# Mutating a nanobody against SecB

The target is the preprotein translocase subunit SecB from Lachnospiraceae.

Target sequence: MVSSFQFSNPSLLKLSFALNNGFETEDASQINISLESHVETQPGPEKNSAVVVLNLLIGKKDDSSPFFIEAEEAALFRWNPEKVDAEHSEKLLKQNAPALLLSYLRPTISLITSASPYAAYDIPFMNFTE

Starting nanobody sequence: QVQLQESGGGLVQAGGSLTLSCAVSGLTSSSAAVGWFRQAPGKEREFVAAIRWSVGSTYYTDSVKGRFTISRDNAKNTVFLQMNSLKPEDTAVYYCAAVQYLLRPYVADPGYYNYWGQGTQVTVSS

In silico complex, binder last:
Amino acid sequence: MVSSFQFSNPSLLKLSFALNNGFETEDASQINISLESHVETQPGPEKNSAVVVLNLLIGKKDDSSPFFIEAEEAALFRWNPEKVDAEHSEKLLKQNAPALLLSYLRPTISLITSASPYAAYDIPFMNFTE
Amino acid sequence: QVQLQESGGGLVQAGGSLTLSCAVSGLTSSSAAVGWFRQAPGKEREFVAAIRWSVGSTYYTDSVKGRFTISRDNAKNTVFLQMNSLKPEDTAVYYCAAVQYLLRPYVADPGYYNYWGQGTQVTVSS
Repeated sequence: MVSSFQFSNPSLLKLSFALNNGFETEDASQINISLESHVETQPGPEKNSAVVVLNLLIGKKDDSSPFFIEAEEAALFRWNPEKVDAEHSEKLLKQNAPALLLSYLRPTISLITSASPYAAYDIPFMNFTE
Repeated sequence: QVQLQESGGGLVQAGGSLTLSCAVSGLTSSSAAVGWFRQAPGKEREFVAAIRWSVGSTYYTDSVKGRFTISRDNAKNTVFLQMNSLKPEDTAVYYCAAVQYLLRPYVADPGYYNYWGQGTQVTVSS
């Protein structure tokens, strides 16, 4: 059964990847990579719609990290106002929408990092609840 | 906060030219777009032209193609609408509009633009 909360036009808006050539480690199995996320919501063309944007920053631009990645994914989300009220739609946009957008970024990040000198980076579970 | 300020409107005779300007501040996304819309009395706003902020791709409604040119000043974050061969039917209030994240080909739909200027009147006399 399809949900009353739907999406369209998932789009990769930004992807950058750079190695930090000065990064050194004696223990490759213990590489710590920071992860930051930012979510924005922009009203859509209809009252019951919005564009949600997930931005990820992976690693740091300095030699404390093997690489730095910025990635940005967005989609248009729509819901049935007869089944989803304003409070429920706010939760879906803040939690379910970013989780869906993350699902599009996971394979992209895994693929790009697997092409690097390092093991593929798999994004951990992310909590979008407040 | 995105802010838009139009200027350059006025009265011009048919066949004449006019340049509209839109000073834009606060656009930060590479996926942003700026568009011009116009509204004649008693009519709905209609799409005129748009430019993608980062890549500079341009789009025009059919009735202005070949006559109007949208462009951007790289240094000053200003968008221009050069209007040539003006016709009385071009008479309208012209609005500059912007959006931070414009997905796929929605440039012509005013509903996707979240920020709007106050408008500038263009009047083309016969």

All structures and binding changes here are computed predictions, not measurements.

## S31N, R104T, Y106H and N114A

Is this mutant predicted to bind better than the starting design, worse, or equally well?

Worse, so the start remains the incumbent, the best design so far. In the binder's CDR3 loop, R104 and Y106 lie against target N9, with Y106 hydrogen-bonding to it, and neither replacement keeps a steady contact. A114 still meets target Q42 but loses asparagine's hydrogen bond to the target P43 backbone. In CDR1, position 31 grazes target L13 either way. No single mutation can be blamed.

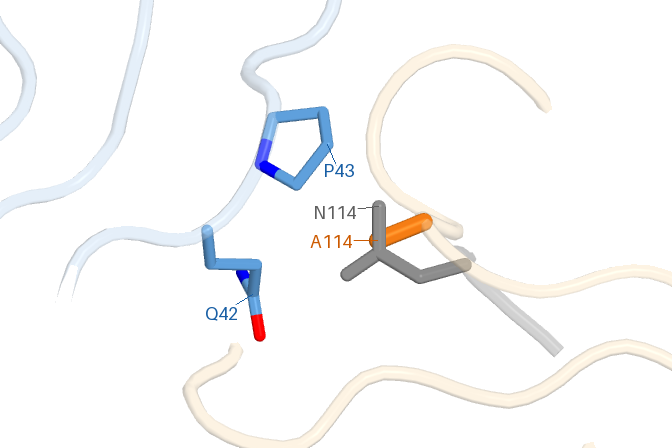
N114A is shown beside target Q42 and P43, with the old side chain gray, the new one orange and target residues blue. In every panel, a dashed line is a polar contact in that particular model; the text follows the consensus of the predictions, so the two can differ.

## V99N, Y101N, G111E and Y112V

Suppose the budget covers only mutants predicted to improve binding. Does this one qualify?

It doesn't; predicted binding falls sharply. In the incumbent, binder Y101 rests against target L13, E40, Q42 and V53, with a hydrogen bond to E40 and a backbone hydrogen bond to Q42. Binder Y112 lies against target P45, while V99 and G111 make only glancing contacts. The mutant cannot be placed reliably. Losing the aromatic rings is a plausible cause, though not an isolated one.

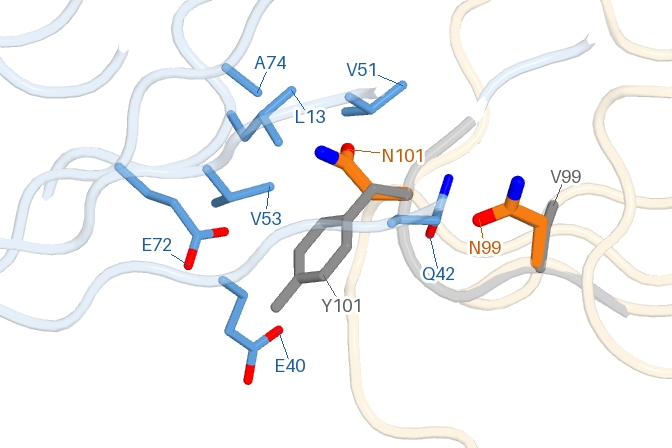
Y101N and V99N are laid onto the incumbent's pose, near target L13, E40, Q42 and V53.

## N114D

Is N114D expected to weaken or strengthen the binder's grip?

It greatly weakens the predicted grip. Binder N114 sits against target Q42 and hydrogen-bonds to the backbone of P43, whereas the mutant has no dependable binding position. Aspartate is similar in shape but carries a negative charge and lacks the amide hydrogen-bond donor. The target's backbone carbonyl probably needs that donor.

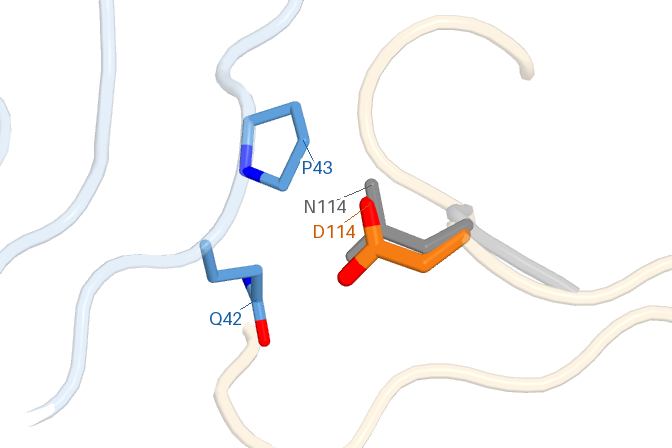
N114D is laid onto the incumbent's pose beside target Q42 and P43.

## Y101K

True or false: the Y101K mutant and the incumbent are predicted to bind about equally?

False; the mutant's predicted binding is far worse. The binder's tyrosine spans target L13, E40, Q42 and V53, and with lysine no convincing complex emerges. Although lysine could in principle pair with target E40, its thin, flexible chain seems a poor substitute for a broad ring on these strands.

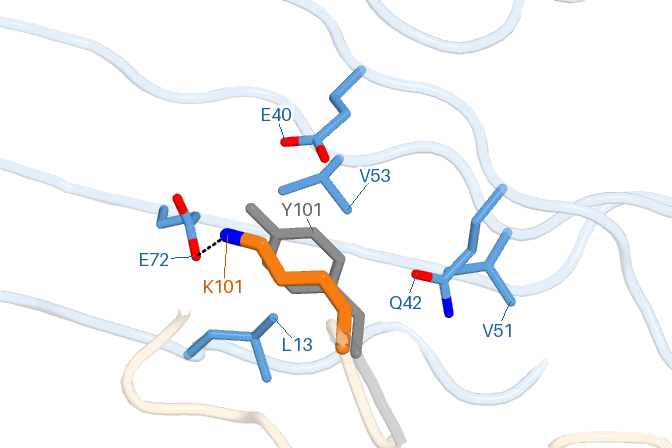
Y101K is shown among target L13, E40, Q42, V51, V53 and E72.

## Y112F

Does Y112F give better predicted affinity than the incumbent has?

Yes, predicted affinity improves, and this mutant becomes the incumbent. The binder's tyrosine lies against target P45. Phenylalanine keeps that contact and adds target V51 and L76. All are nonpolar, so removing the hydroxyl probably lets the ring settle into this patch without burying a polar group.

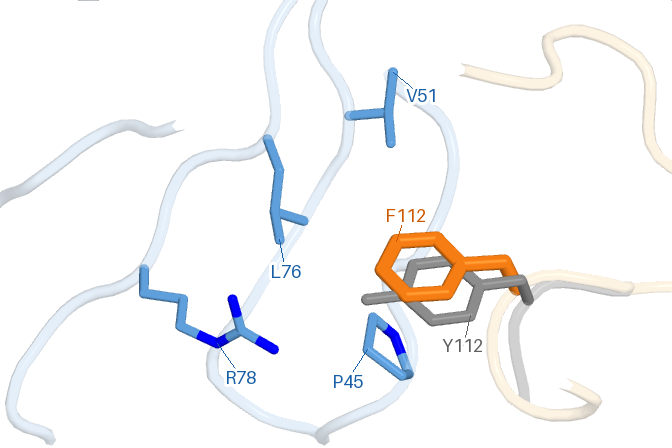
Y112F is shown with target P45, V51, L76 and R78.

## S31E

Does S31E make a better, worse or equivalent predicted binder?

A worse one. Binder S31 lightly brushes target L13 and E72, while glutamate makes fuller contact with L13. That contact brings no overall gain, perhaps because it puts a negative charge beside a nonpolar leucine and near the acidic E72.

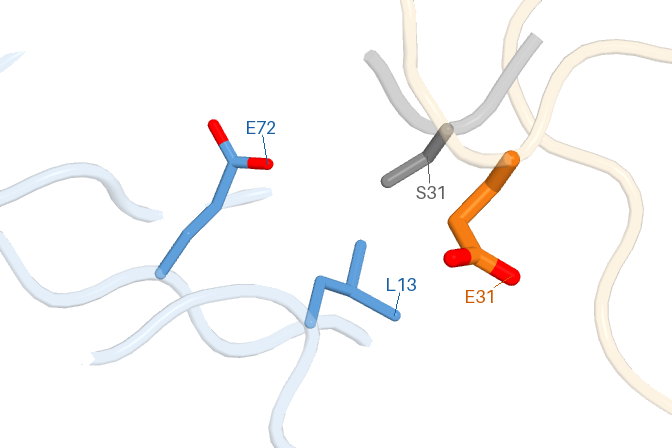
S31E is shown beside target L13 and E72.

## S31G

If only predicted improvements are worth making, does S31G qualify?

It doesn't; computed binding goes down. Glycine gives up the serine's light contacts with target L13 and E72, although binder L103 gains contact with target L76. Together with S31E, this suggests that a small, uncharged side chain suits the position. Glycine may also loosen CDR1.

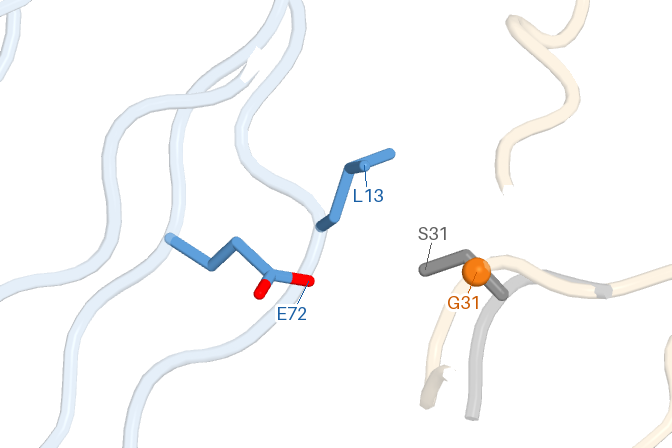
S31G is shown with target L13 and E72.

## R104P

Would you expect R104P to loosen or tighten the binder's hold?

It tightens the predicted hold and is carried forward. In the incumbent, binder R104 has no lasting target contact, and proline only skims target S11. Elsewhere, binder L103 gains contact with target L76, while Y101 loses its hydrogen bond to target E40. Proline restricts the backbone, so it may steady CDR3 in a shape that seats neighboring L103 well.

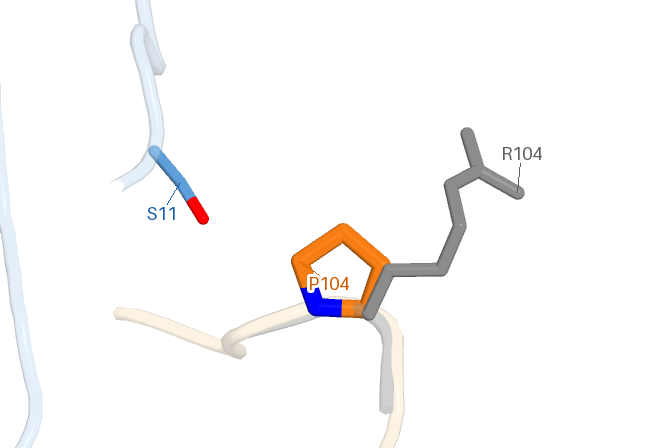
R104P is shown next to target S11.

## L103H

True or false: L103H leaves predicted binding about where the incumbent has it?

False; predicted binding is far worse. Binder L103 nestles against target V51, A74, A75 and L76. Histidine keeps A75 but otherwise shifts to polar partners, meeting target N9 and hydrogen-bonding to its backbone and to S11. These bonds apparently cannot repay the loss of leucine's nonpolar fit.

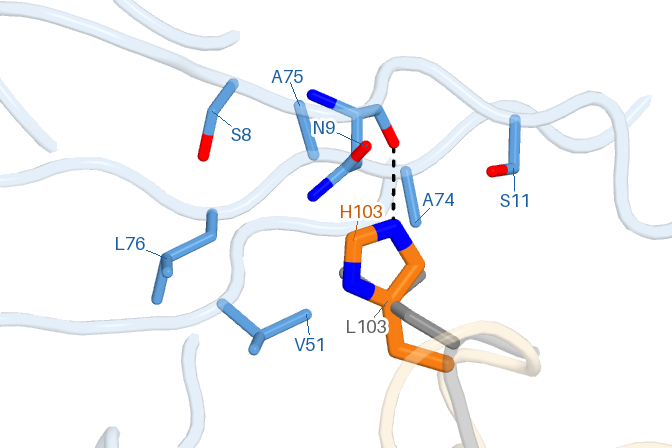
L103H is shown with target N9, S11, V51, A74, A75 and L76.

## V55D and Y106F

Do V55D and Y106F together raise predicted affinity above the incumbent's?

Yes, computed affinity is better, and both are kept. Binder position 55, in CDR2, makes no steady target contact before or after. F106 still lies against target N9 but lacks tyrosine's hydrogen bond, which therefore looks dispensable. The contacts do not explain the gain, and neither mutation is tested alone.

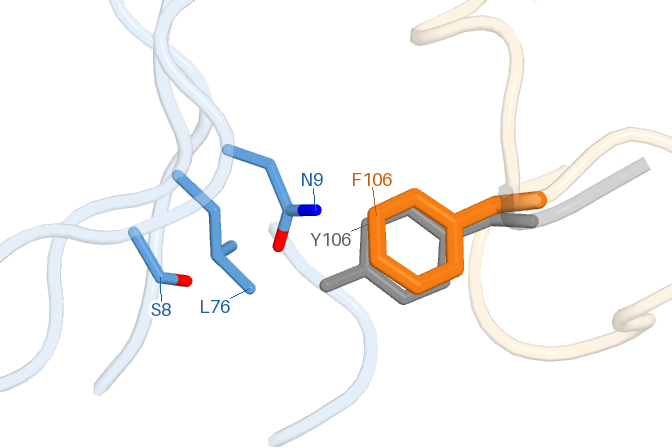
Y106F is shown with target S8, N9 and L76.

## V99Y

How does V99Y compare with the incumbent in predicted binding: better, worse or equivalent?

Far worse. Either residue at binder position 99 only grazes target Q42, and binder Y101 even regains its hydrogen bond to target E40. The contacts leave the drop unexplained. One possibility is that a bulky ring at the base of CDR3 disturbs the loop.

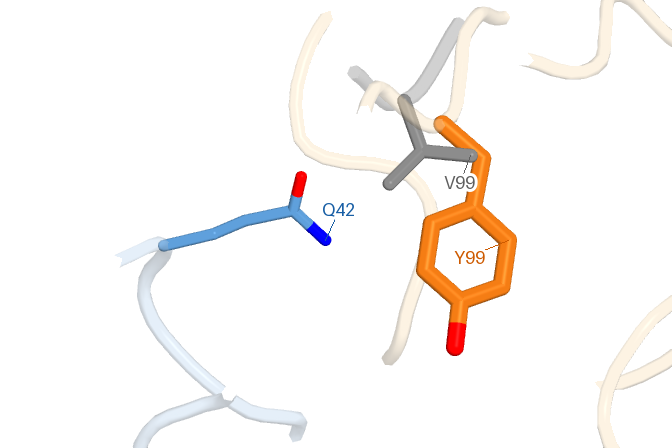
V99Y is shown beside target Q42.

## S30Y, Y101Q, L103W and F112M

Does this mutant earn a place in a budget reserved for predicted gains?

It doesn't; predicted binding drops steeply, and the mutant's placement is uncertain. In the incumbent, binder S30 hydrogen-bonds to target K14. Binder Y101 covers target E40, Q42, V53 and E72, L103 fills the patch around target A74, and F112 meets target P45 and L76. Replacing them together probably dismantles the core of the interface, though each mutation's share is unknown.

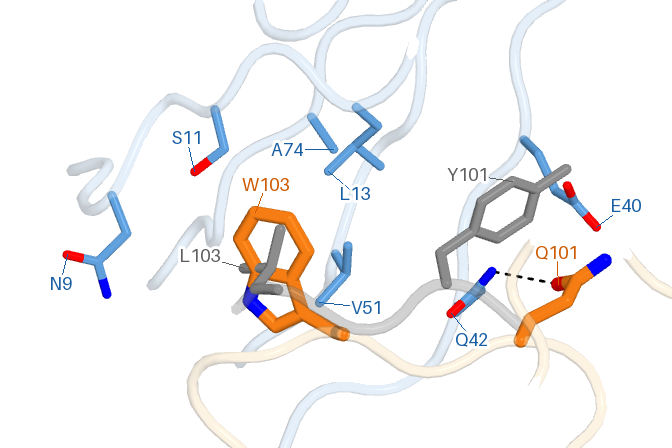
L103W and Y101Q are shown with target N9, S11, L13, E40, Q42, V51 and A74.

## S30Y and L103E

Do S30Y and L103E weaken or strengthen the modeled grip?

They weaken it severely, leaving no trustworthy arrangement of the complex. The binder loses the serine that bonds to target K14 and the leucine that covers target V51, A74, A75 and L76. A charge facing that nonpolar patch is the likelier problem, given L103H, but S30Y may contribute.

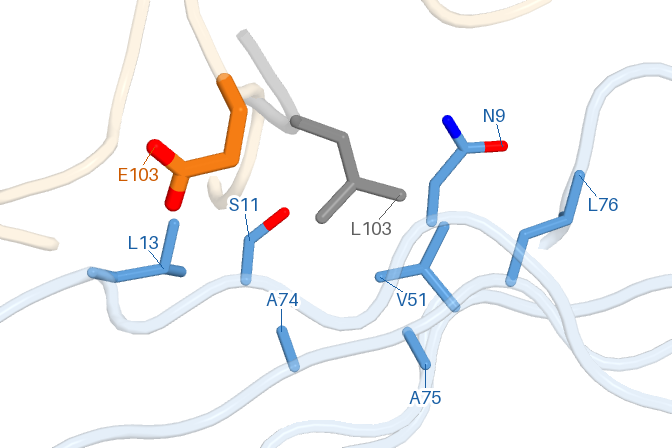
L103E is laid onto the incumbent's pose, near target V51, A74, A75 and L76.

## P105E

True or false: the P105E mutant and the incumbent have about equal predicted binding?

True, so the incumbent stays. Binder P105 brushes target N9, and glutamate brushes both S8 and N9, while binder F106 loses its contact with N9. Position 105 seems peripheral enough to accept a charge, which probably stays exposed to water.

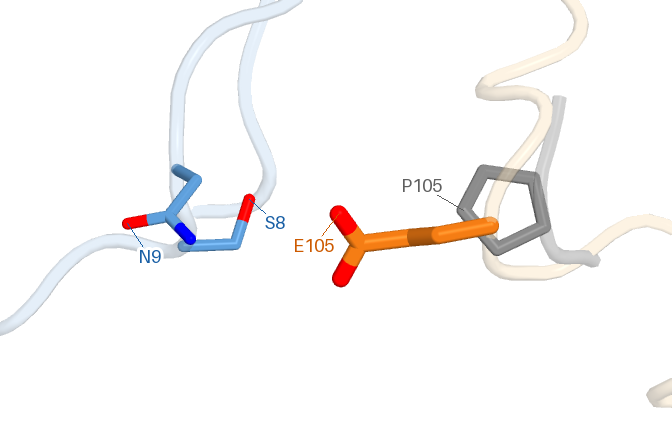
P105E is shown beside target S8 and N9.

## S30D, Q100N, L102I and P105E

Does this combination have better predicted affinity than the incumbent?

Yes, and it becomes the new incumbent. Binder D30 trades serine's hydrogen bond to target K14 for a faint contact. N100 and I102 skim target Q42 and L13 respectively, as their predecessors do, and E105 grazes target N9 and S11. Binder F112 regains target V51, while F106 loses target N9.

Better seating of F112, or attraction between D30 and the target lysine, might help. P105E alone changes little, and no single mutation can take the credit.

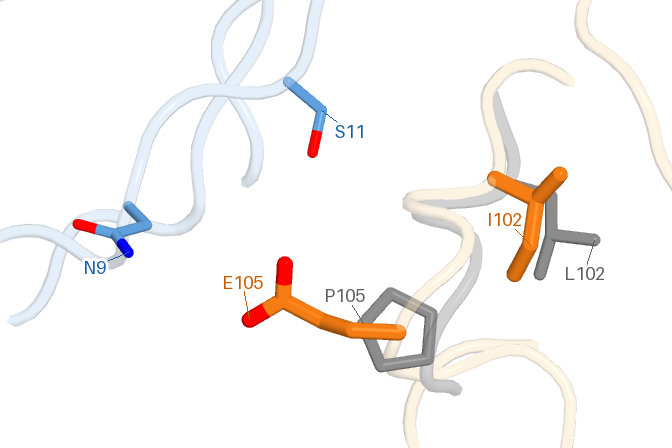
P105E and L102I are shown with target N9 and S11.

## I102F

Is the I102F mutant predicted to be a better binder, a worse one or an equivalent one?

A worse one. The larger side chain still only grazes target L13, and binder F112 loses contact with target V51. The ring may shift CDR3 without finding a useful surface of its own.

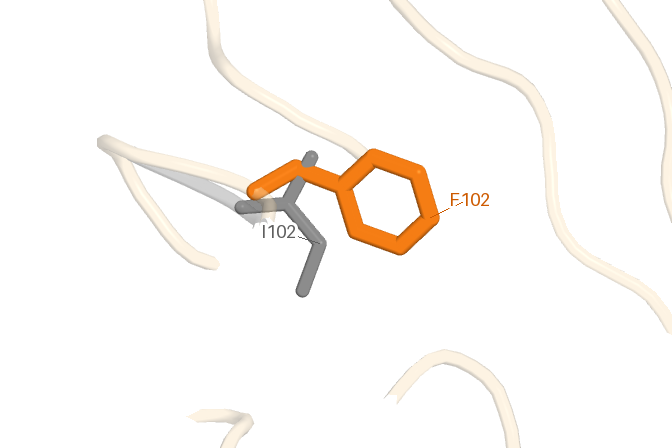
I102F is shown with no target residue close enough to draw.

## L103D

With funds only for predicted improvements, does L103D make the cut?

It doesn't; computed binding plunges. Binder L103 fits against target V51, A74, A75 and L76, whereas the aspartate mutant cannot be positioned with confidence. A short, charged side chain probably covers this patch poorly and is costly to strip of water. This time an acidic residue at 103 does the damage unaccompanied.

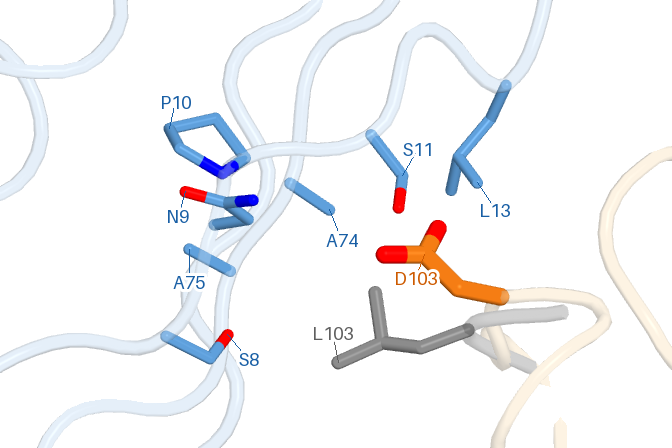
L103D is laid onto the incumbent's pose, near target N9, S11, L13, A74 and A75.

## What this target wants from a binder

The best design carries S30D, V55D, Q100N, L102I, R104P, P105E, Y106F and Y112F. It is predicted to bind far better than the start, with a confidently modeled interface.

Final sequence: QVQLQESGGGLVQAGGSLTLSCAVSGLTSDSAAVGWFRQAPGKEREFVAAIRWSDGSTYYTDSVKGRFTISRDNAKNTVFLQMNSLKPEDTAVYYCAAVNYILPEFVADPGFYNYWGQGTQVTVSS

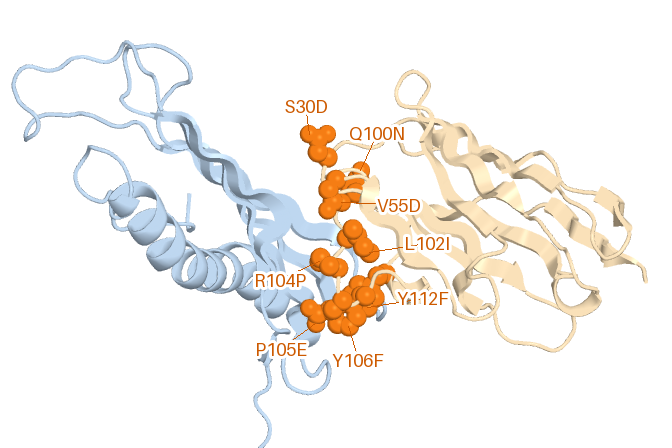
The final complex is shown with the target pale blue, the binder pale orange and the side chains that differ from the start as orange spheres.

The predictions favor an interface carried mainly by CDR3. At binder position 101 they favor tyrosine, lying across target L13, E40, Q42, V53 and E72 with a backbone hydrogen bond to Q42. Its bond to E40 appears optional. At 103 they favor leucine against target V51, A74, A75 and L76, and at 112 phenylalanine against target P45, V51 and L76.

Neutral polar side chains complete the modeled interface. Binder N114 hydrogen-bonds to the target P43 backbone, and binder S31 meets target L13 and bonds to E72. Proline is favored at binder position 104, possibly for loop shape.

The predictions argue against lysine at binder position 101, histidine or acidic residues at 103, aspartate at 114, glutamate or glycine at 31, and aromatic bulk at 99 or 102. They tolerate negative charge at 30, 55 and 105, outside the nonpolar core.